Client: The target is the Large polyvalent protein-associated domain-containing protein.

Target sequence: MTINQYEQYIQEKGWDDRFRYMLLDRMRADCDYFLGNGQIYGNHLWAENVADQIGYMKALWESFPEDGKPEWLTMEQILNYEQEMLALLAANSGSKD

Starting nanobody sequence: EVQLVESGGGLVQPGGSLTLSCAASGSISHFNKVAWYRQAPGKKRELVAGILPLGRTNYMDSVKGRFTISRDNAKNSVYLQMNSLRAEDTAVYYCAARGETLYDFNYWGQGTLVTVSS

Backbone model:
Amino acid sequence: MTINQYEQYIQEKGWDDRFRYMLLDRMRADCDYFLGNGQIYGNHLWAENVADQIGYMKALWESFPEDGKPEWLTMEQILNYEQEMLALLAANSGSKD
Amino acid sequence: EVQLVESGGGLVQPGGSLTLSCAASGSISHFNKVAWYRQAPGKKRELVAGILPLGRTNYMDSVKGRFTISRDNAKNSVYLQMNSLRAEDTAVYYCAARGETLYDFNYWGQGTLVTVSS
Repeated sequence: MTINQYEQYIQEKGWDDRFRYMLLDRMRADCDYFLGNGQIYGNHLWAENVADQIGYMKALWESFPEDGKPEWLTMEQILNYEQEMLALLAANSGSKD
Repeated sequence: EVQLVESGGGLVQPGGSLTLSCAASGSISHFNKVAWYRQAPGKKRELVAGILPLGRTNYMDSVKGRFTISRDNAKNSVYLQMNSLRAEDTAVYYCAARGETLYDFNYWGQGTLVTVSS
């Protein structure tokens, strides 16, 4: 079974559960900030771009066992962040061809 | 505890090339970004190039196409290849790293001087 680049990064770091929960929640808050401020630049995101940010969040979320998934974040919510953040980026560049 | 040591600076002619190296005393996998900054006399320090853990890079506009940042995790090092050097590239170049939980660069080398003599 092949793991993607974000899963590999997280595995190589060897972070404990507490750190992974903290980082995932921080990344979620970064997404809220991005959407709430009409983000033009990705540098407020931990990963500094939308695609990588979402990739890391999915990988962190998946790294928890089913009985250990955070109660405050679902995969559906991560996918909603992805969709909304990509739409915001497209809107900010939508006046160009 | 991590220390960053730059090397590779020196005097070069316009149009010349240099490779700067940044060696870390600890694993560079503990950082989520490594970057080169430079500071010319009387000017503010400016970001030259950065590299993120998965290889994504960024460059200031004036160096795009001339400078290349790269990372070698096995050698615990980051490099800045500088080609087509100009007098305006004269500066002290600093290697900087950002820890996994921080937004700001919190590890800095002592700098290496690059002089481009016209």

Consultant: All structures and binding effects here are computational predictions, with no experimental measurements behind them.

Client: True or false: the candidate with threonine in place of the binder's Tyr103, numbering sequentially along each chain, would outperform the starting design, our reference.

Consultant: False, it is predicted to underperform. Tyr103, in CDR3, rests against the target's Arg26 and hydrogen-bonds to both Arg26 and Asp30. The candidate cannot be placed reliably on the target, but threonine is probably too short to substitute for the ring.

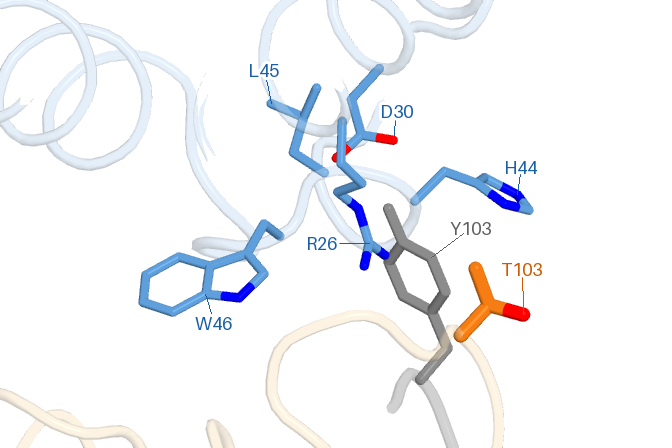
Threonine (orange) in place of binder Tyr103 (gray), with target residues including Arg26 and Asp30 in blue. The close-ups each come from a single predicted structure, whose polar contacts are dashed; some don't hold up in repeat predictions, and the text doesn't count them.

Client: Can you tell me whether serine in place of the binder's Arg56 damages the interface?

Consultant: Yes, predicted binding suffers badly. Arg56, in CDR2, lies against the target's Asn49 and forms a salt bridge with its Asp52. No dependable pose emerges with serine, which presumably lacks the length and charge for that pairing.

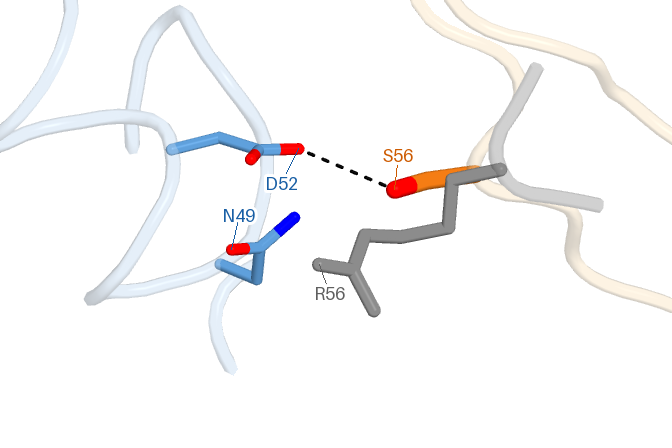
Serine in place of binder Arg56, with target Asn49 and Asp52.

Client: True or false: tryptophan in place of the binder's Thr101 changes binding very little.

Consultant: True, the prediction is about level, so the reference stays. Thr101, in CDR3, touches the target's Phe19 and makes a backbone hydrogen bond to its Arg26. Tryptophan keeps both and adds packing against Met22, Leu23 and Arg26 on that helix. The contacts do not explain why this brings no gain.

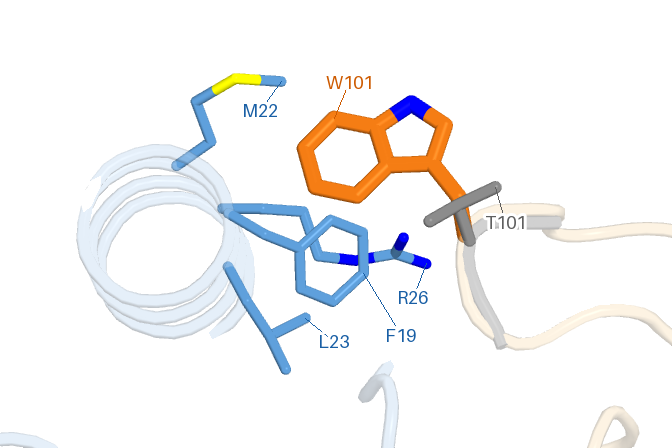
Tryptophan in place of binder Thr101, with target Phe19, Met22, Leu23 and Arg26.

Client: Does isoleucine in place of the binder's Asn32 represent an improvement?

Consultant: No, a predicted regression. Asn32, in CDR1, sits against Trp46 in a target loop. A hydrophobic side chain might seem a natural partner for tryptophan, but this candidate's placement is uncertain. Isoleucine's branched shape may fit poorly there.

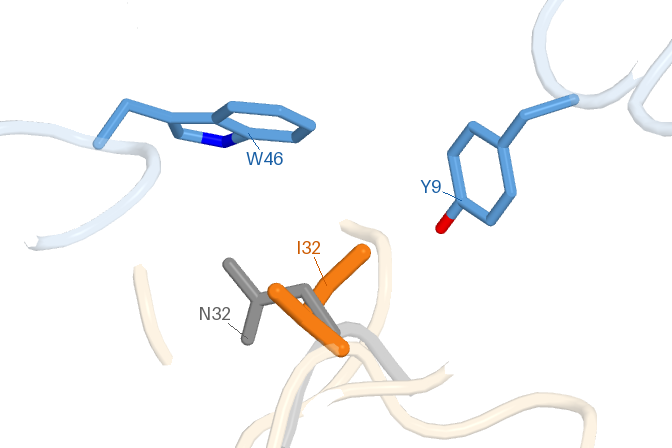
Isoleucine in place of binder Asn32, with target Tyr9 and Trp46.

Client: Compare leucine in place of the binder's Thr101 with the reference: which binds more tightly?

Consultant: The leucine candidate is predicted to, and it becomes the reference. It retains the contact with target Phe19 and the backbone hydrogen bond to Arg26, while reaching Met22 and Leu23. Leucine seems well matched to this hydrophobic helix face. Since tryptophan reaches the same residues without benefit, fit probably matters more than bulk.

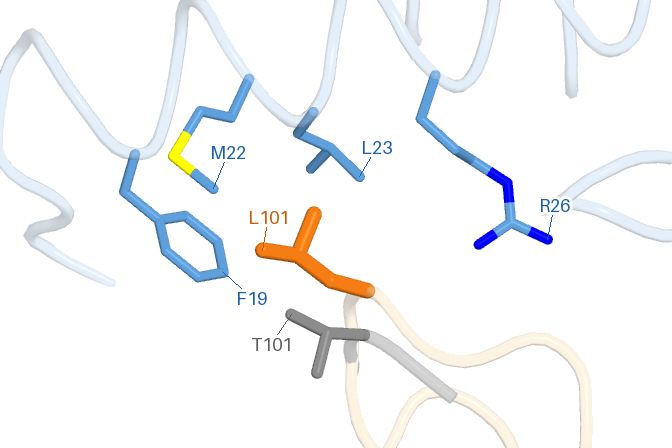
Leucine in place of binder Thr101, with target Phe19, Met22, Leu23 and Arg26.

Client: Does arginine in place of the binder's Lys33 weaken or strengthen binding?

Consultant: It greatly weakens predicted binding. Lys33, in CDR1, lies along the target's Glu48 and forms a salt bridge with it. Arginine preserves the charge, yet yields no trustworthy pose. Its broader tip may not fit where lysine's small amine does.

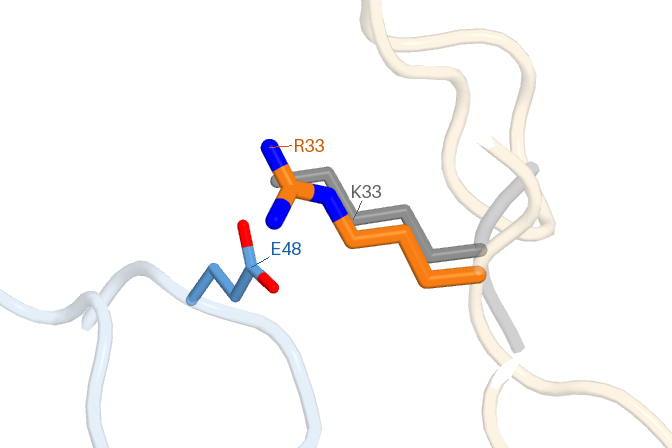
Arginine in place of binder Lys33, with target Glu48.

Client: True or false: asparagine in place of the binder's Leu52 would outperform the reference.

Consultant: False, it is expected to fall far short. Leu52, in CDR2, also presses against the target's Glu48. Asparagine's contacts are unknown because the modelled complex is unreliable. Even a charged residue has carbon atoms to pack against, and a polar replacement probably covers them less well.

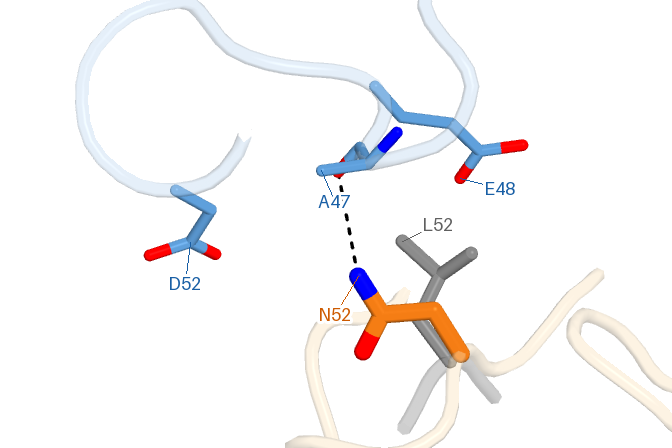
Asparagine in place of binder Leu52, with target Ala47, Glu48 and Asp52.

Client: Would alanine in place of the binder's Pro53 damage the interface?

Consultant: Yes, binding is predicted to suffer. Both residues touch the target's Tyr9, so the contacts alone do not explain it. Proline restricts the backbone and may hold CDR2 in a useful shape.

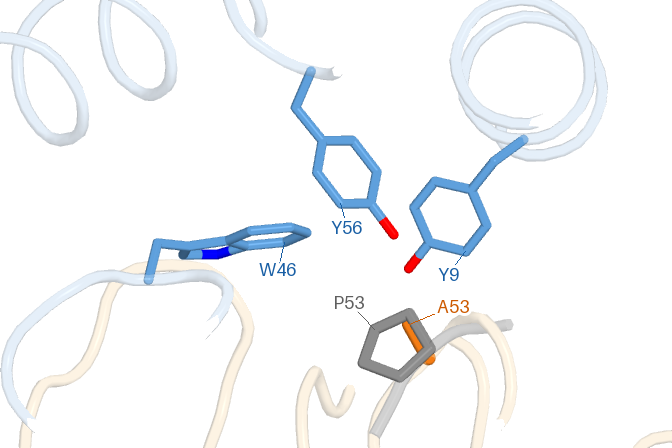
Alanine in place of binder Pro53, with target Tyr9, Trp46 and Tyr56.

Client: True or false: asparagine in place of the binder's Tyr103 makes little difference.

Consultant: False; computed binding deteriorates. In this reference, tyrosine leans on the target's Arg26 and hydrogen-bonds to its Asp30. Asparagine offers only a hydrogen bond to Arg26, which apparently cannot make up for the ring's surface and reach.

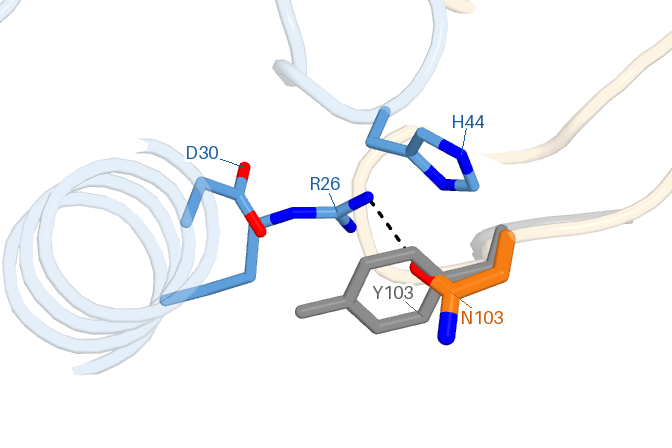
Asparagine in place of binder Tyr103, with target Arg26, Asp30 and His44.

Client: Is alanine in place of the binder's Leu52 an improvement?

Consultant: No, a large predicted regression. Leucine's contact with target Glu48 gives way to a complex too uncertain to interpret. Alanine is nonpolar but small, so together with asparagine it suggests that this position needs both size and hydrophobic character.

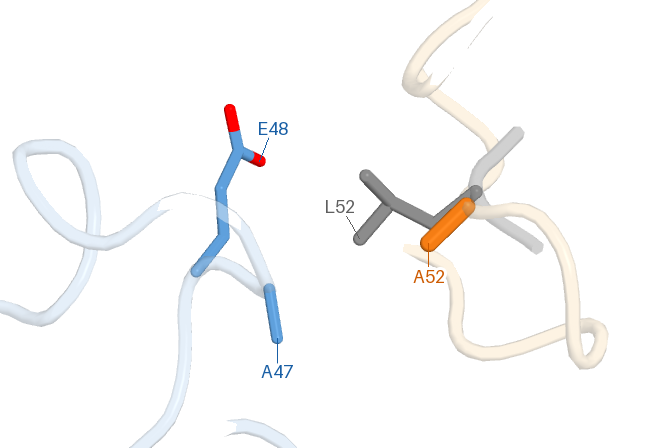
Alanine in place of binder Leu52, with target Ala47 and Glu48.

Client: Which binds more tightly, the candidate with arginine in place of the binder's Glu100 or the reference?

Consultant: The reference, by a wide predicted margin. Glu100, in CDR3, forms a salt bridge with the target's Lys13, hydrogen-bonds to Tyr9, nestles against Trp15 and Phe19, and makes a backbone hydrogen bond to Trp46. Arginine gives no credible bound arrangement. A long, positive side chain could repel Lys13 and crowd the aromatic rings.

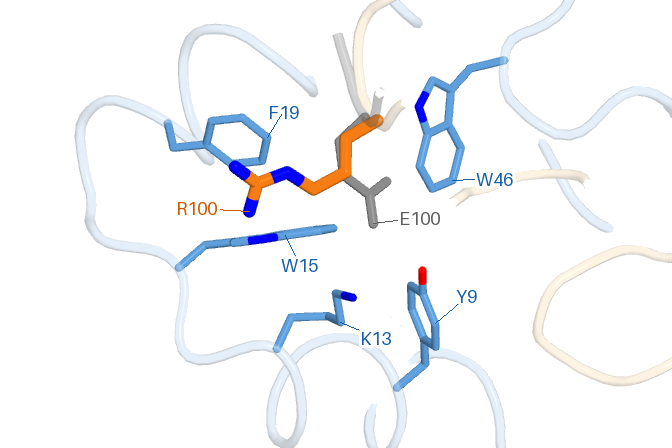
Arginine in place of binder Glu100, with target Tyr9, Lys13, Trp15, Phe19 and Trp46.

Client: Does isoleucine in place of the binder's Glu100 weaken or strengthen binding?

Consultant: It strengthens predicted binding, and Ile100 joins Leu101 in the reference. The bonds to target Tyr9 and Lys13 disappear. Isoleucine keeps the Trp15 and Phe19 contacts and the backbone bond to Trp46, and adds packing against Leu23 and Trp46. This largely hydrophobic site seems to prefer a compact nonpolar group, perhaps because glutamate's salt bridge poorly repays the cost of shedding water.

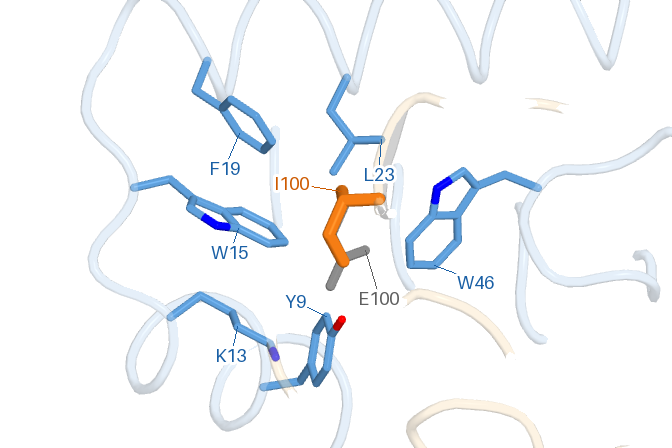
Isoleucine in place of binder Glu100, with target residues including Trp15, Phe19, Leu23 and Trp46.

Client: True or false: threonine in place of the binder's Arg56 would outperform the reference.

Consultant: False, it is predicted to underperform. Arginine's contact with target Asn49 and salt bridge with Asp52 are gone, and threonine only grazes Asp52. Elsewhere, binder Tyr103 loses its hydrogen bond to target Asp30. As with serine, missing reach and charge are the likely cause.

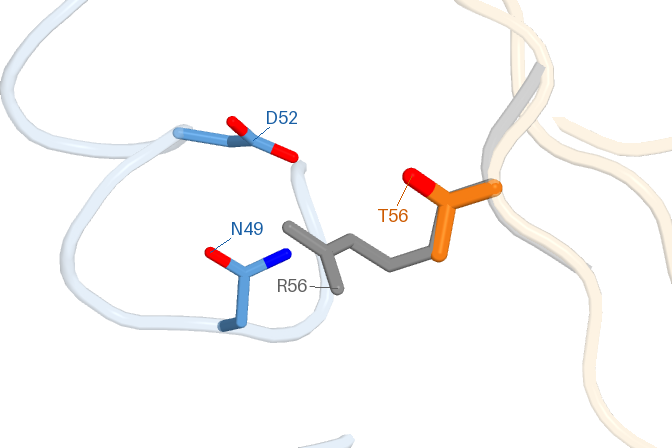
Threonine in place of binder Arg56, with target Asn49 and Asp52.

Client: Can you say whether aspartate in place of the binder's Tyr103 harms the interface?

Consultant: Yes, modelled binding suffers. Aspartate gains a salt bridge with the target's Arg26 but gives up tyrosine's packing there and its hydrogen bond to Asp30. The charge pair appears to be worth less than the ring, and nearby Asp30 may repel another acid.

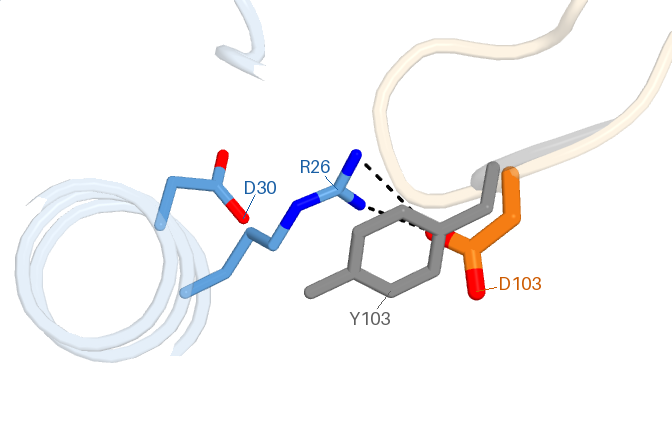
Aspartate in place of binder Tyr103, with target Arg26 and Asp30.

Client: True or false: against the current reference, threonine in place of the binder's Tyr103 changes binding very little.

Consultant: False; predicted binding deteriorates sharply. With Ile100 and Leu101 now present, this substitution has an interpretable pose. Threonine hardly reaches target Arg26, where tyrosine rests, and makes no bond to Asp30. That supports the idea that a short side chain cannot span the gap.

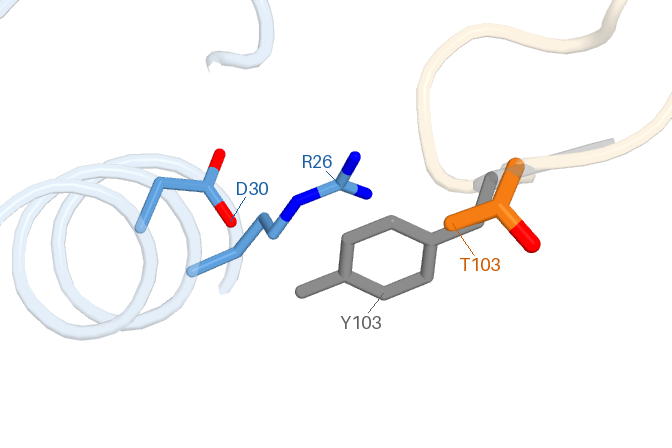
Threonine in place of binder Tyr103, with target Arg26 and Asp30.

Client: Does asparagine in place of the binder's Arg56 improve binding?

Consultant: No, the prediction is a step backward. Asparagine merely brushes the target's Asn49 and Asp52, where arginine provides packing and a salt bridge. Serine, threonine and asparagine all fall short, so polarity alone seems insufficient.

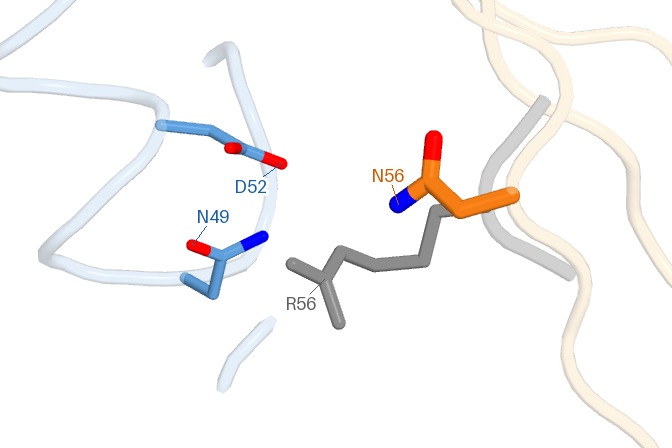
Asparagine in place of binder Arg56, with target Asn49 and Asp52.

Client: Compare alanine in place of the binder's Leu102 with the reference: which binds more tightly?

Consultant: The alanine candidate does in the predictions, and it becomes the reference. Either residue at this CDR3 position makes only glancing contact with target Arg26, and binder Tyr103 even loses its hydrogen bond to target Asp30. The contacts do not account for the gain.

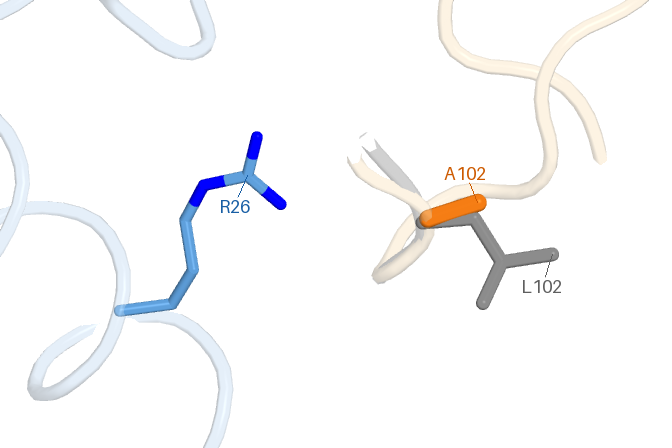
Alanine in place of binder Leu102, with target Arg26.

Client: Which candidate is best overall?

Consultant: The one with isoleucine in place of Glu100, leucine in place of Thr101 and alanine in place of Leu102. It is predicted to bind far better than the starting design, with a confidently modelled interface.

Its sequence: EVQLVESGGGLVQPGGSLTLSCAASGSISHFNKVAWYRQAPGKKRELVAGILPLGRTNYMDSVKGRFTISRDNAKNSVYLQMNSLRAEDTAVYYCAARGILAYDFNYWGQGTLVTVSS

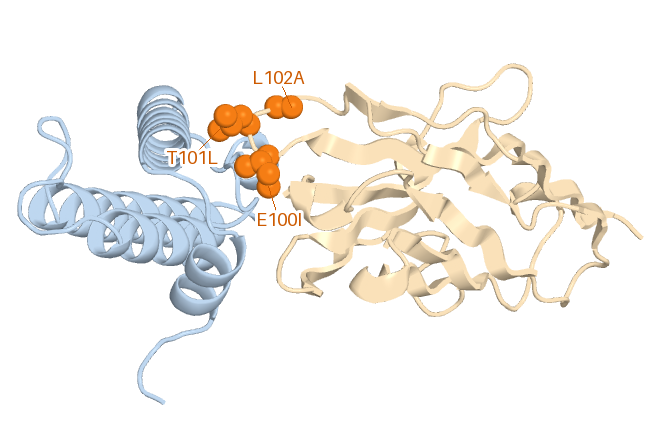
The whole final complex, with the target pale blue, the binder pale orange and the side chains that differ from the start as orange spheres.

Client: What does this target want from a binder?

Consultant: The predictions favor medium-sized hydrophobic side chains in CDR3: Ile100 against the target's Trp15, Phe19, Leu23 and Trp46, and Leu101 against its Phe19, Met22 and Leu23. They prefer alanine to leucine at binder position 102, for unclear reasons. They also favor Tyr103, probably for its ring against target Arg26, since the best design does without the Asp30 bond.

The target's acidic residues appear to call for precisely placed positive charges. Its Glu48 pairs with binder Lys33 and Arg98, with Leu52 packed alongside, and its Asp52 pairs with binder Arg56. Binder Asn32 and Pro53 look worth keeping against target Trp46 and Tyr9. Binder Ser29 makes a backbone hydrogen bond to target Lys13, and binder Leu54 meets target Gln5, Tyr6, Tyr9 and Tyr56, though no candidate tests Ser29, Leu54 or Arg98.

In the binder, the predictions disfavor arginine at 33 or 100, isoleucine at 32, alanine at 53, small or polar residues at 52, and short polar ones at 56 or 103. Extra bulk at 101 brings no expected benefit by itself.